The target was a DUF1272 domain-containing protein.

Target sequence: MLQLRPNCECCNRDLPNESLDARICTFECTFCSDCAESKLNNTCPNCRGELVRRPRRPAAALARNPASTERVFNPAGCTPA

Starting antibody Fv: VH: DVQLQESGPSLVKPSQTLSLTCSVTGDSVTSNAWSWIRKFPGNRLEYMGYVDYEGDTYYNPSLKSRISITRDTSKNQYYLDLNSVTTEDTATYYCANGRLEYWGQGTLVTVSA VL: DIVLTQSPATLSVTPGNSVSLSCRASQSVSKRLHWYQQKSHESPRLLIKFVILLESGIPSRFSGSGSGTDFTLSINSVETEDFGMYFCQQNQSSPATFGGGTKLEIK

Here is the predicted structure of the unmutated complex.
Amino acid sequence: MLQLRPNCECCNRDLPNESLDARICTFECTFCSDCAESKLNNTCPNCRGELVRRPRRPAAALARNPASTERVFNPAGCTPA
Amino acid sequence: DVQLQESGPSLVKPSQTLSLTCSVTGDSVTSNAWSWIRKFPGNRLEYMGYVDYEGDTYYNPSLKSRISITRDTSKNQYYLDLNSVTTEDTATYYCANGRLEYWGQGTLVTVSA
Amino acid sequence: DIVLTQSPATLSVTPGNSVSLSCRASQSVSKRLHWYQQKSHESPRLLIKFVILLESGIPSRFSGSGSGTDFTLSINSVETEDFGMYFCQQNQSSPATFGGGTKLEIK
Repeated sequence: MLQLRPNCECCNRDLPNESLDARICTFECTFCSDCAESKLNNTCPNCRGELVRRPRRPAAALARNPASTERVFNPAGCTPA
Repeated sequence: DVQLQESGPSLVKPSQTLSLTCSVTGDSVTSNAWSWIRKFPGNRLEYMGYVDYEGDTYYNPSLKSRISITRDTSKNQYYLDLNSVTTEDTATYYCANGRLEYWGQGTLVTVSA
Repeated sequence: DIVLTQSPATLSVTPGNSVSLSCRASQSVSKRLHWYQQKSHESPRLLIKFVILLESGIPSRFSGSGSGTDFTLSINSVETEDFGMYFCQQNQSSPATFGGGTKLEIK
């Protein structure tokens, strides 16, 4: 199941399921659109893969499978790969 | 290629401040985040802290009252200051980038009377 | 702080044989577990990030597995240049922490 992480790894901005601003890589590292574009050139600094829009979980599925509460805040890694 | 080189004293007396410099070549100190890590005798590694690309810092809570990390953009360097050292601060000190992908060669600092 | 416990502390192996090194976390680190090698008188060298991603230039005989709290570094057909210290490191929770290391030595 896709992990819906609660925040941008770069700036700590909240990225709830409803947000249209979440961007993810294939390993689910999560960034807001501002950081993905301005700091990372839409490339994950961790895996060097693409950052794409995170799909929102439908309400019924969210009720059974809630979003993650595990915050990752790692500004040390927020530079281009 | 980015290269990191630690420099500073190899011997520091207890109660003094340990001060180290990391010289960065091949990248601007403002274009990355930069870390300090130390390795104690007995192979224990400790993450000490970083300064990020905006100049904001993070310090390991175990060191928070004693540690300062700063940078000098004109010299392309960043620094570690560790106050009030004891013999327990004897370690090899490394500079590294924020993701810990590339490291300097390390410098041994001995704290001894 | 998240404690990473590596076992065994020392692992003796004849070159050509395969080994597995364990890293256990005191709480989940998801997939944010990385492996470093450090040979005598050298700096740590990143081998694997995010459990499974081999860094450029790292031989394919190295691989990683696991998730959550239990992780393994595997070396197929150990070569003489592989002897040294191996550390796991997590960056899921601040501060980043390292395991105590496994020394891989010749049998």

All structures and binding changes here were computed rather than measured, with each outcome reflecting how a structure prediction model rated that variant's interface.

## Candidate 1: H:50 and H:98

The edits were Y to L at position H:50 and G to E at H:98 (H: and L: mark the antibody's heavy and light chains, each numbered sequentially; target residues have no prefix). H:Y50 had rested against target P75 and A76, while H:G98 grazed A76. The predicted effect was strongly negative. The antibody could not be placed reliably, leaving no contacts to explain why.

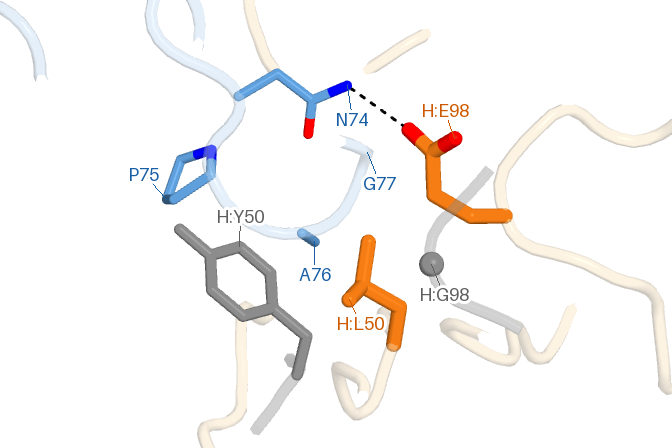
Y to L at H:50 and G to E at H:98 near target P75 and A76, with old side chains gray, new ones orange and target residues blue. The close-ups each come from a single predicted structure, whose polar contacts are dashed; the text follows the consensus of the predictions, so the two can differ.

## Candidate 2: H:32, H:98, L:28 and L:91

This candidate combined N to D at position H:32, G to A at H:98, S to N at L:28 and N to H at L:91. H:N32 had hydrogen-bonded to T79; the others only brushed the target, H:G98 at A76, L:S28 at E70, and L:N91 at V72 and N74. Again the predicted effect was strongly negative. No dependable complex emerged, and no single edit could be blamed.

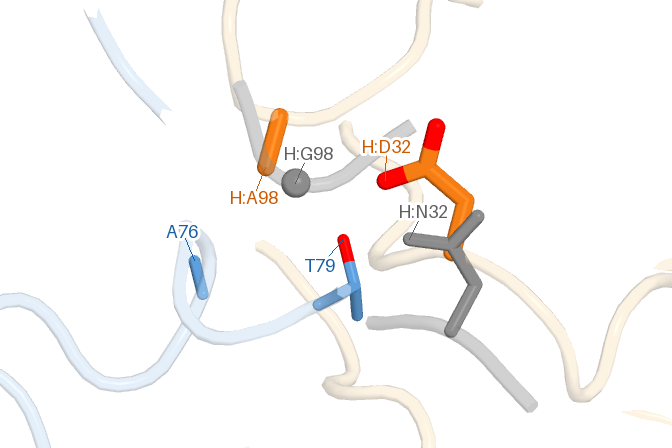
N to D at H:32 and G to A at H:98 beside target A76 and T79.

## Candidate 3: L:31

K to W at position L:31, in CDR-L1, replaced a lysine that had no consistent target contact. The predicted effect was positive, and this became the parent sequence. The tryptophan lay against F27 and E28, probably helping by covering surface the flexible lysine had left unused. Elsewhere, H:Y47 and H:Y50 gained contact with F73, and H:A33 shifted from A76 to P75.

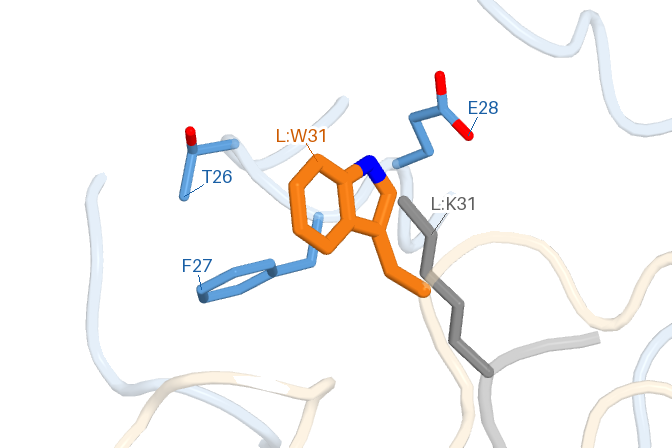
K to W at L:31 with target T26, F27 and E28.

## Candidate 4: H:33

A to L at position H:33 enlarged a CDR-H1 residue that sat against P75. This had a large negative predicted effect. No reliable binding arrangement was found, possibly because branched leucine needed more room than the site offered.

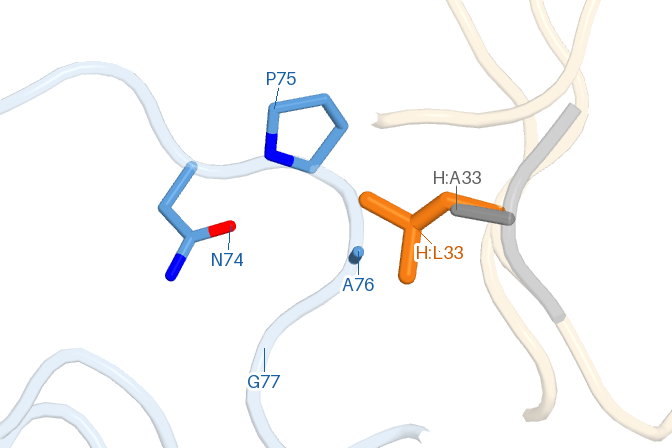
A to L at H:33, overlaid on the parent's pose, near target P75 and A76.

## Candidate 5: H:32, H:50, H:53 and L:31

The edits were N to L at position H:32, Y to F at H:50, Y to L at H:53 and W to R at L:31. H:N32 had skimmed A76 and T79, H:Y50 had contacted F73 and P75, H:Y53 had met T79, and L:W31 had covered F27 and E28. Together they had a strongly negative predicted effect, leaving the antibody's placement uncertain. Removing the helpful tryptophan plausibly contributed.

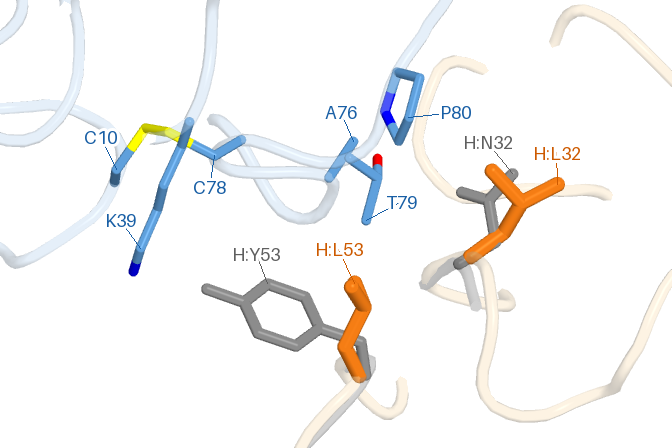
Y to L at H:53 and N to L at H:32, overlaid on the parent's pose, near target K39, A76 and T79.

## Candidate 6: H:50 and H:98

Y to W at position H:50 came with G to P at H:98. The tyrosine had leaned on F73 and P75, and the glycine had just reached P75. The predicted effect was strongly negative, with no trustworthy complex to inspect. A bulkier ring might have crowded the interface, or proline might have distorted CDR-H3.

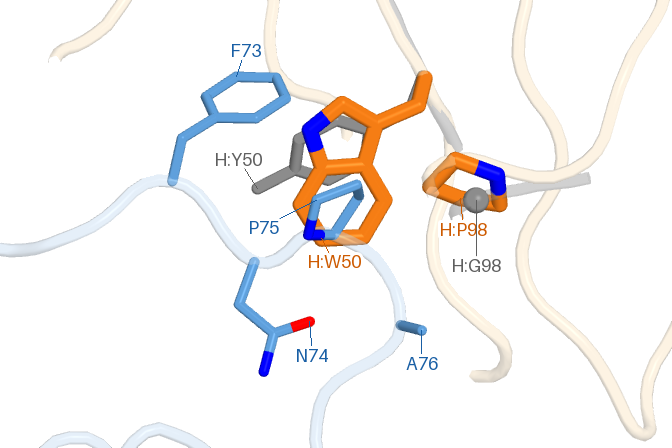
Y to W at H:50 and G to P at H:98, overlaid on the parent's pose, near target F73 and P75.

## Candidate 7: H:32, H:58, L:27 and L:91

Here the edits were N to A at position H:32, Y to K at H:58, Q to A at L:27 and N to H at L:91. H:Y58 had pressed against F73, and L:N91 had shared a backbone hydrogen bond with it. H:N32 had grazed A76 and T79, and L:Q27 had grazed E70.

A large negative predicted effect followed. L:A27 had no consistent contact, the other new residues touched only lightly, and H:Y47 and H:Y50 lost F73. Giving up contacts without replacing them was a likely cause.

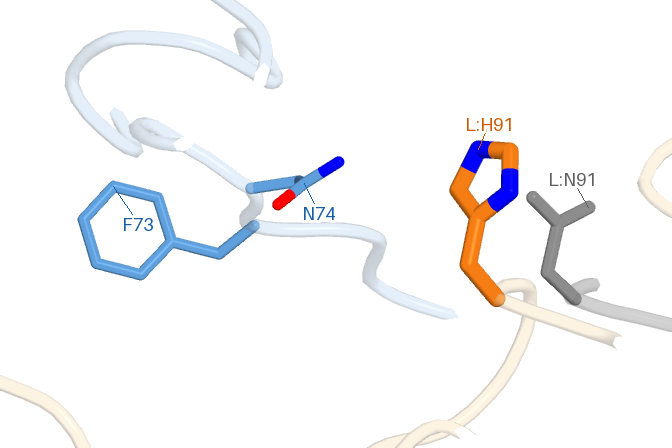
N to H at L:91 beside target F73 and N74.

## Candidate 8: H:33

A to P at position H:33 replaced the alanine resting on P75. The predicted effect was negative. Proline met A76 and T79 instead, while H:Y47, H:Y50 and H:Y58 all lost F73. Compact proline cost less than leucine had, suggesting a preference for small residues here.

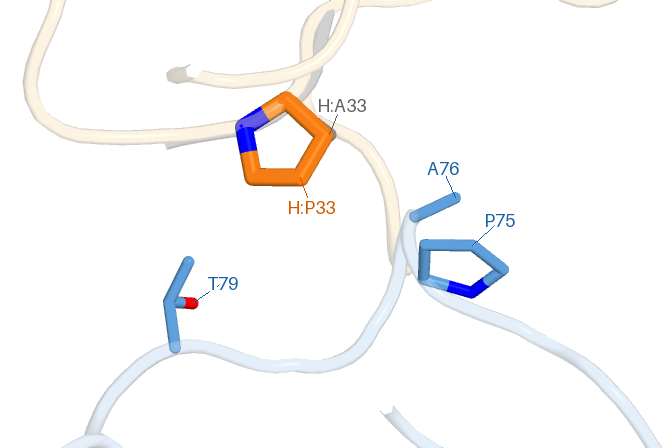
A to P at H:33, with the parent overlaid on the new pose, near target P75, A76 and T79.

## Candidate 9: L:32

R to Q at position L:32 removed a CDR-L1 charge. Although close to the similarly charged R5, the arginine had formed a salt bridge with E9, lain against V72 and hydrogen-bonded to the F73 backbone. The predicted effect was strongly negative. Glutamine merely brushed R5, F27 and C29; shorter and neutral, it apparently could not replace arginine's reach or charge pairing.

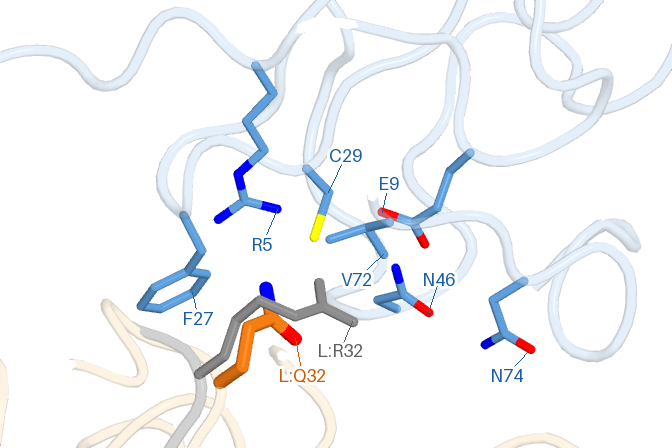
R to Q at L:32 among target R5, E9, F27, C29 and V72.

## Candidate 10: L:50

F to K at position L:50 replaced a CDR-L2 ring nestled among F27, C29, N46 and C47. Its predicted effect was strongly negative, and no convincing complex formed. Burying a positive charge against this largely nonpolar patch was probably costly.

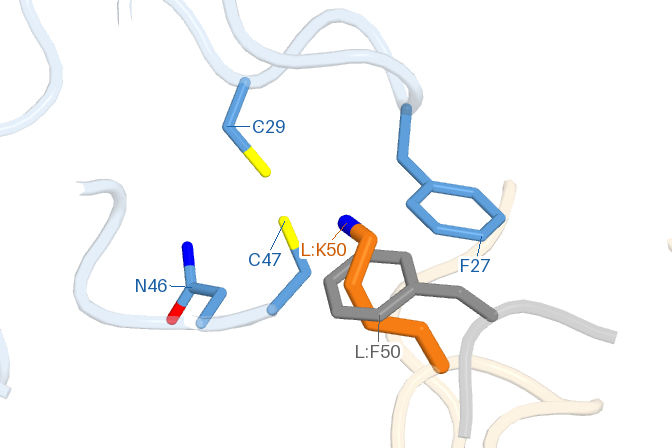
F to K at L:50 with target F27, C29, N46 and C47.

## Candidate 11: H:99 and L:93

R to S at position H:99 was paired with S to G at L:93. From CDR-H3, H:R99 had touched P45 and A76 and hydrogen-bonded to N46 and the backbones of T79 and P80. L:S93 had hydrogen-bonded to E70. The pair had a large negative predicted effect, and the antibody's position became uncertain. Serine likely could not span arginine's network, although neither edit was tested alone.

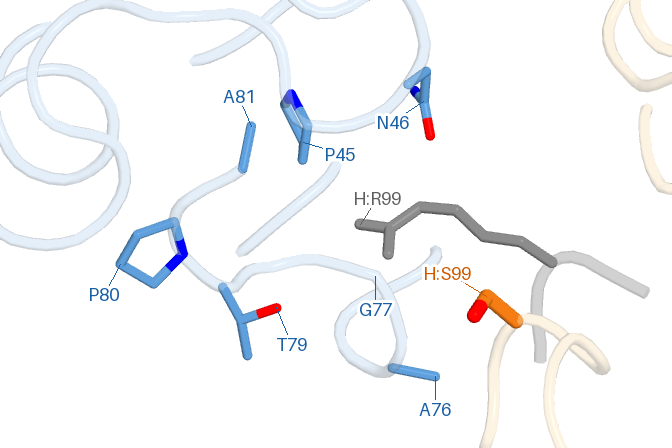
R to S at H:99 near target P45, N46, T79 and P80.

## Candidate 12: L:96

A to I at position L:96 enlarged a CDR-L3 residue touching F73. The predicted effect was roughly neutral, so the parent sequence was retained. Isoleucine made no lasting contact, and H:Y47 and H:Y50 lost F73. However, H:A33 and H:Y50 regained A76, and H:Y53 hydrogen-bonded to K39, which may have offset the losses.

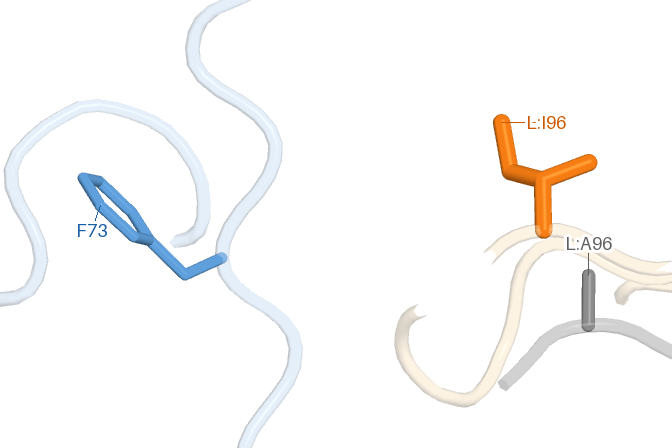
A to I at L:96 beside target F73.

## Candidate 13: L:96

A to Y at position L:96 replaced the same alanine against F73. This time the predicted effect was negative. Tyrosine hydrogen-bonded to N74, and the heavy-chain contacts shifted as they had with isoleucine. The contacts did not explain the difference, but they showed that a new hydrogen bond need not improve a design.

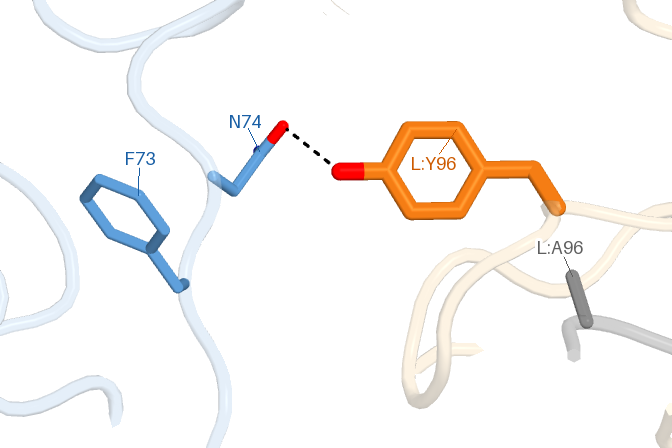
A to Y at L:96 beside target F73 and N74.

## Candidate 14: H:53 and L:92

Y to R at position H:53 accompanied Q to E at L:92. H:Y53 had rested on T79, and L:Q92 had shared a backbone hydrogen bond with F73. The predicted effect was strongly positive, and both edits entered the parent sequence.

H:R53 kept the T79 contact, while L:E92 formed a salt bridge with R5 despite lying near negatively charged E70. H:A33 and H:Y50 returned to A76, and H:Y47 and H:Y50 released F73. The new charge pair was a plausible source of the gain, though its share was not isolated.

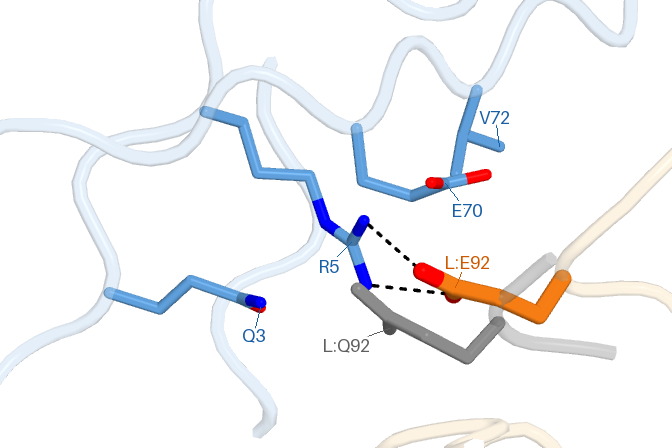
Q to E at L:92 with target Q3, R5, E70 and V72.

## Candidate 15: H:31, H:52, H:53 and L:50

The edits were S to G at position H:31, D to S at H:52, R to D at H:53 and F to Q at L:50. H:S31 had skimmed T79, H:D52 had contacted P75, H:R53 had met T79, and L:F50 had covered F27, C29 and N46. Their predicted effect was positive, and all four joined the parent sequence.

H:D53 kept T79, and both it and the unchanged H:E54 formed salt bridges with K39. L:Q50 retained F27 and N46, L:S30 gained a hydrogen bond to R5, and H:G31 and H:S52 touched only lightly. Better charge matching around K39 may have outweighed the reduced packing.

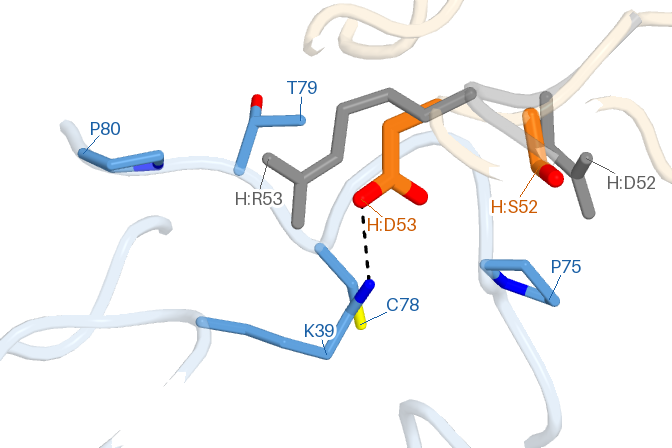
R to D at H:53 and D to S at H:52 near target K39, P75 and T79.

## Candidate 16: H:50, H:99, L:32 and L:53

This candidate combined Y to L at position H:50, R to K at both H:99 and L:32, and L to F at L:53. H:Y50 had contacted P75 and A76, while H:R99 had engaged P45, G77, T79 and P80. L:R32 had held E9 and V72, and L:L53 had touched F27 and C47.

The predicted effect was strongly negative. H:L50 kept only A76, and H:K99 lost P45 and the hydrogen bond to G77. L:K32 preserved the E9 salt bridge but traded V72 for N46 and approached positive R5, while L:F53 exchanged F27 for R48. Several modest chemical changes seemingly added up.

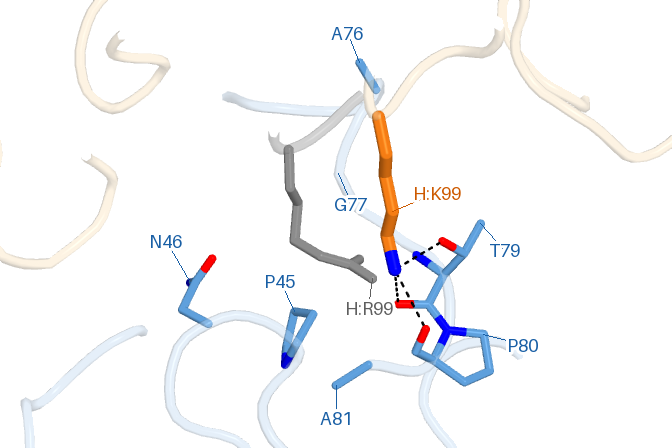
R to K at H:99 among target P45, G77, T79 and P80.

## The resulting design

Candidate 15 was the best overall, with a strongly positive predicted effect relative to the start. It carried H:G31, H:S52, H:D53, L:W31, L:Q50 and L:E92, and its interface was modelled with confidence.

Final sequence: VH: DVQLQESGPSLVKPSQTLSLTCSVTGDSVTGNAWSWIRKFPGNRLEYMGYVSDEGDTYYNPSLKSRISITRDTSKNQYYLDLNSVTTEDTATYYCANGRLEYWGQGTLVTVSA VL: DIVLTQSPATLSVTPGNSVSLSCRASQSVSWRLHWYQQKSHESPRLLIKQVILLESGIPSRFSGSGSGTDFTLSINSVETEDFGMYFCQQNESSPATFGGGTKLEIK

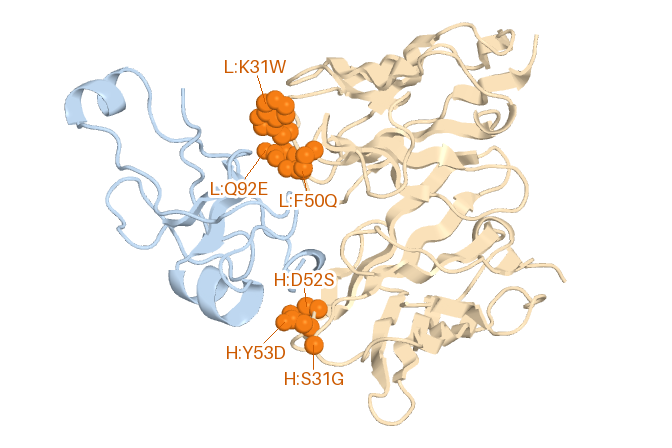
The whole final complex, with the target pale blue, the antibody pale orange and side chains that differ from the start as orange spheres.

## What the predictions favored

The predictions favored complementary charges around this mostly loop-based site: arginine at L:32 facing E9, glutamate at L:92 facing R5, and acidic residues at H:53 and H:54 facing K39. Of these, only L:32 was tested alone. They also favored covering F27 with tryptophan at L:31, alongside nonpolar L:I52 and L:L53. Along the target's tail, the best design kept a small alanine at H:33, tyrosine at H:50 against P75 and A76, and arginine at H:99 hydrogen-bonding to the backbone. Packing against F73 appeared dispensable when other contacts replaced it.

The predictions disfavored leucine or proline at H:33, glutamine at L:32, tyrosine at L:96 and lysine at L:50, where uncharged phenylalanine or glutamine was accommodated. Every candidate that altered H:Y50, H:G98 or H:R99 fared much worse, always with other edits present, so keeping those residues was the cautious reading.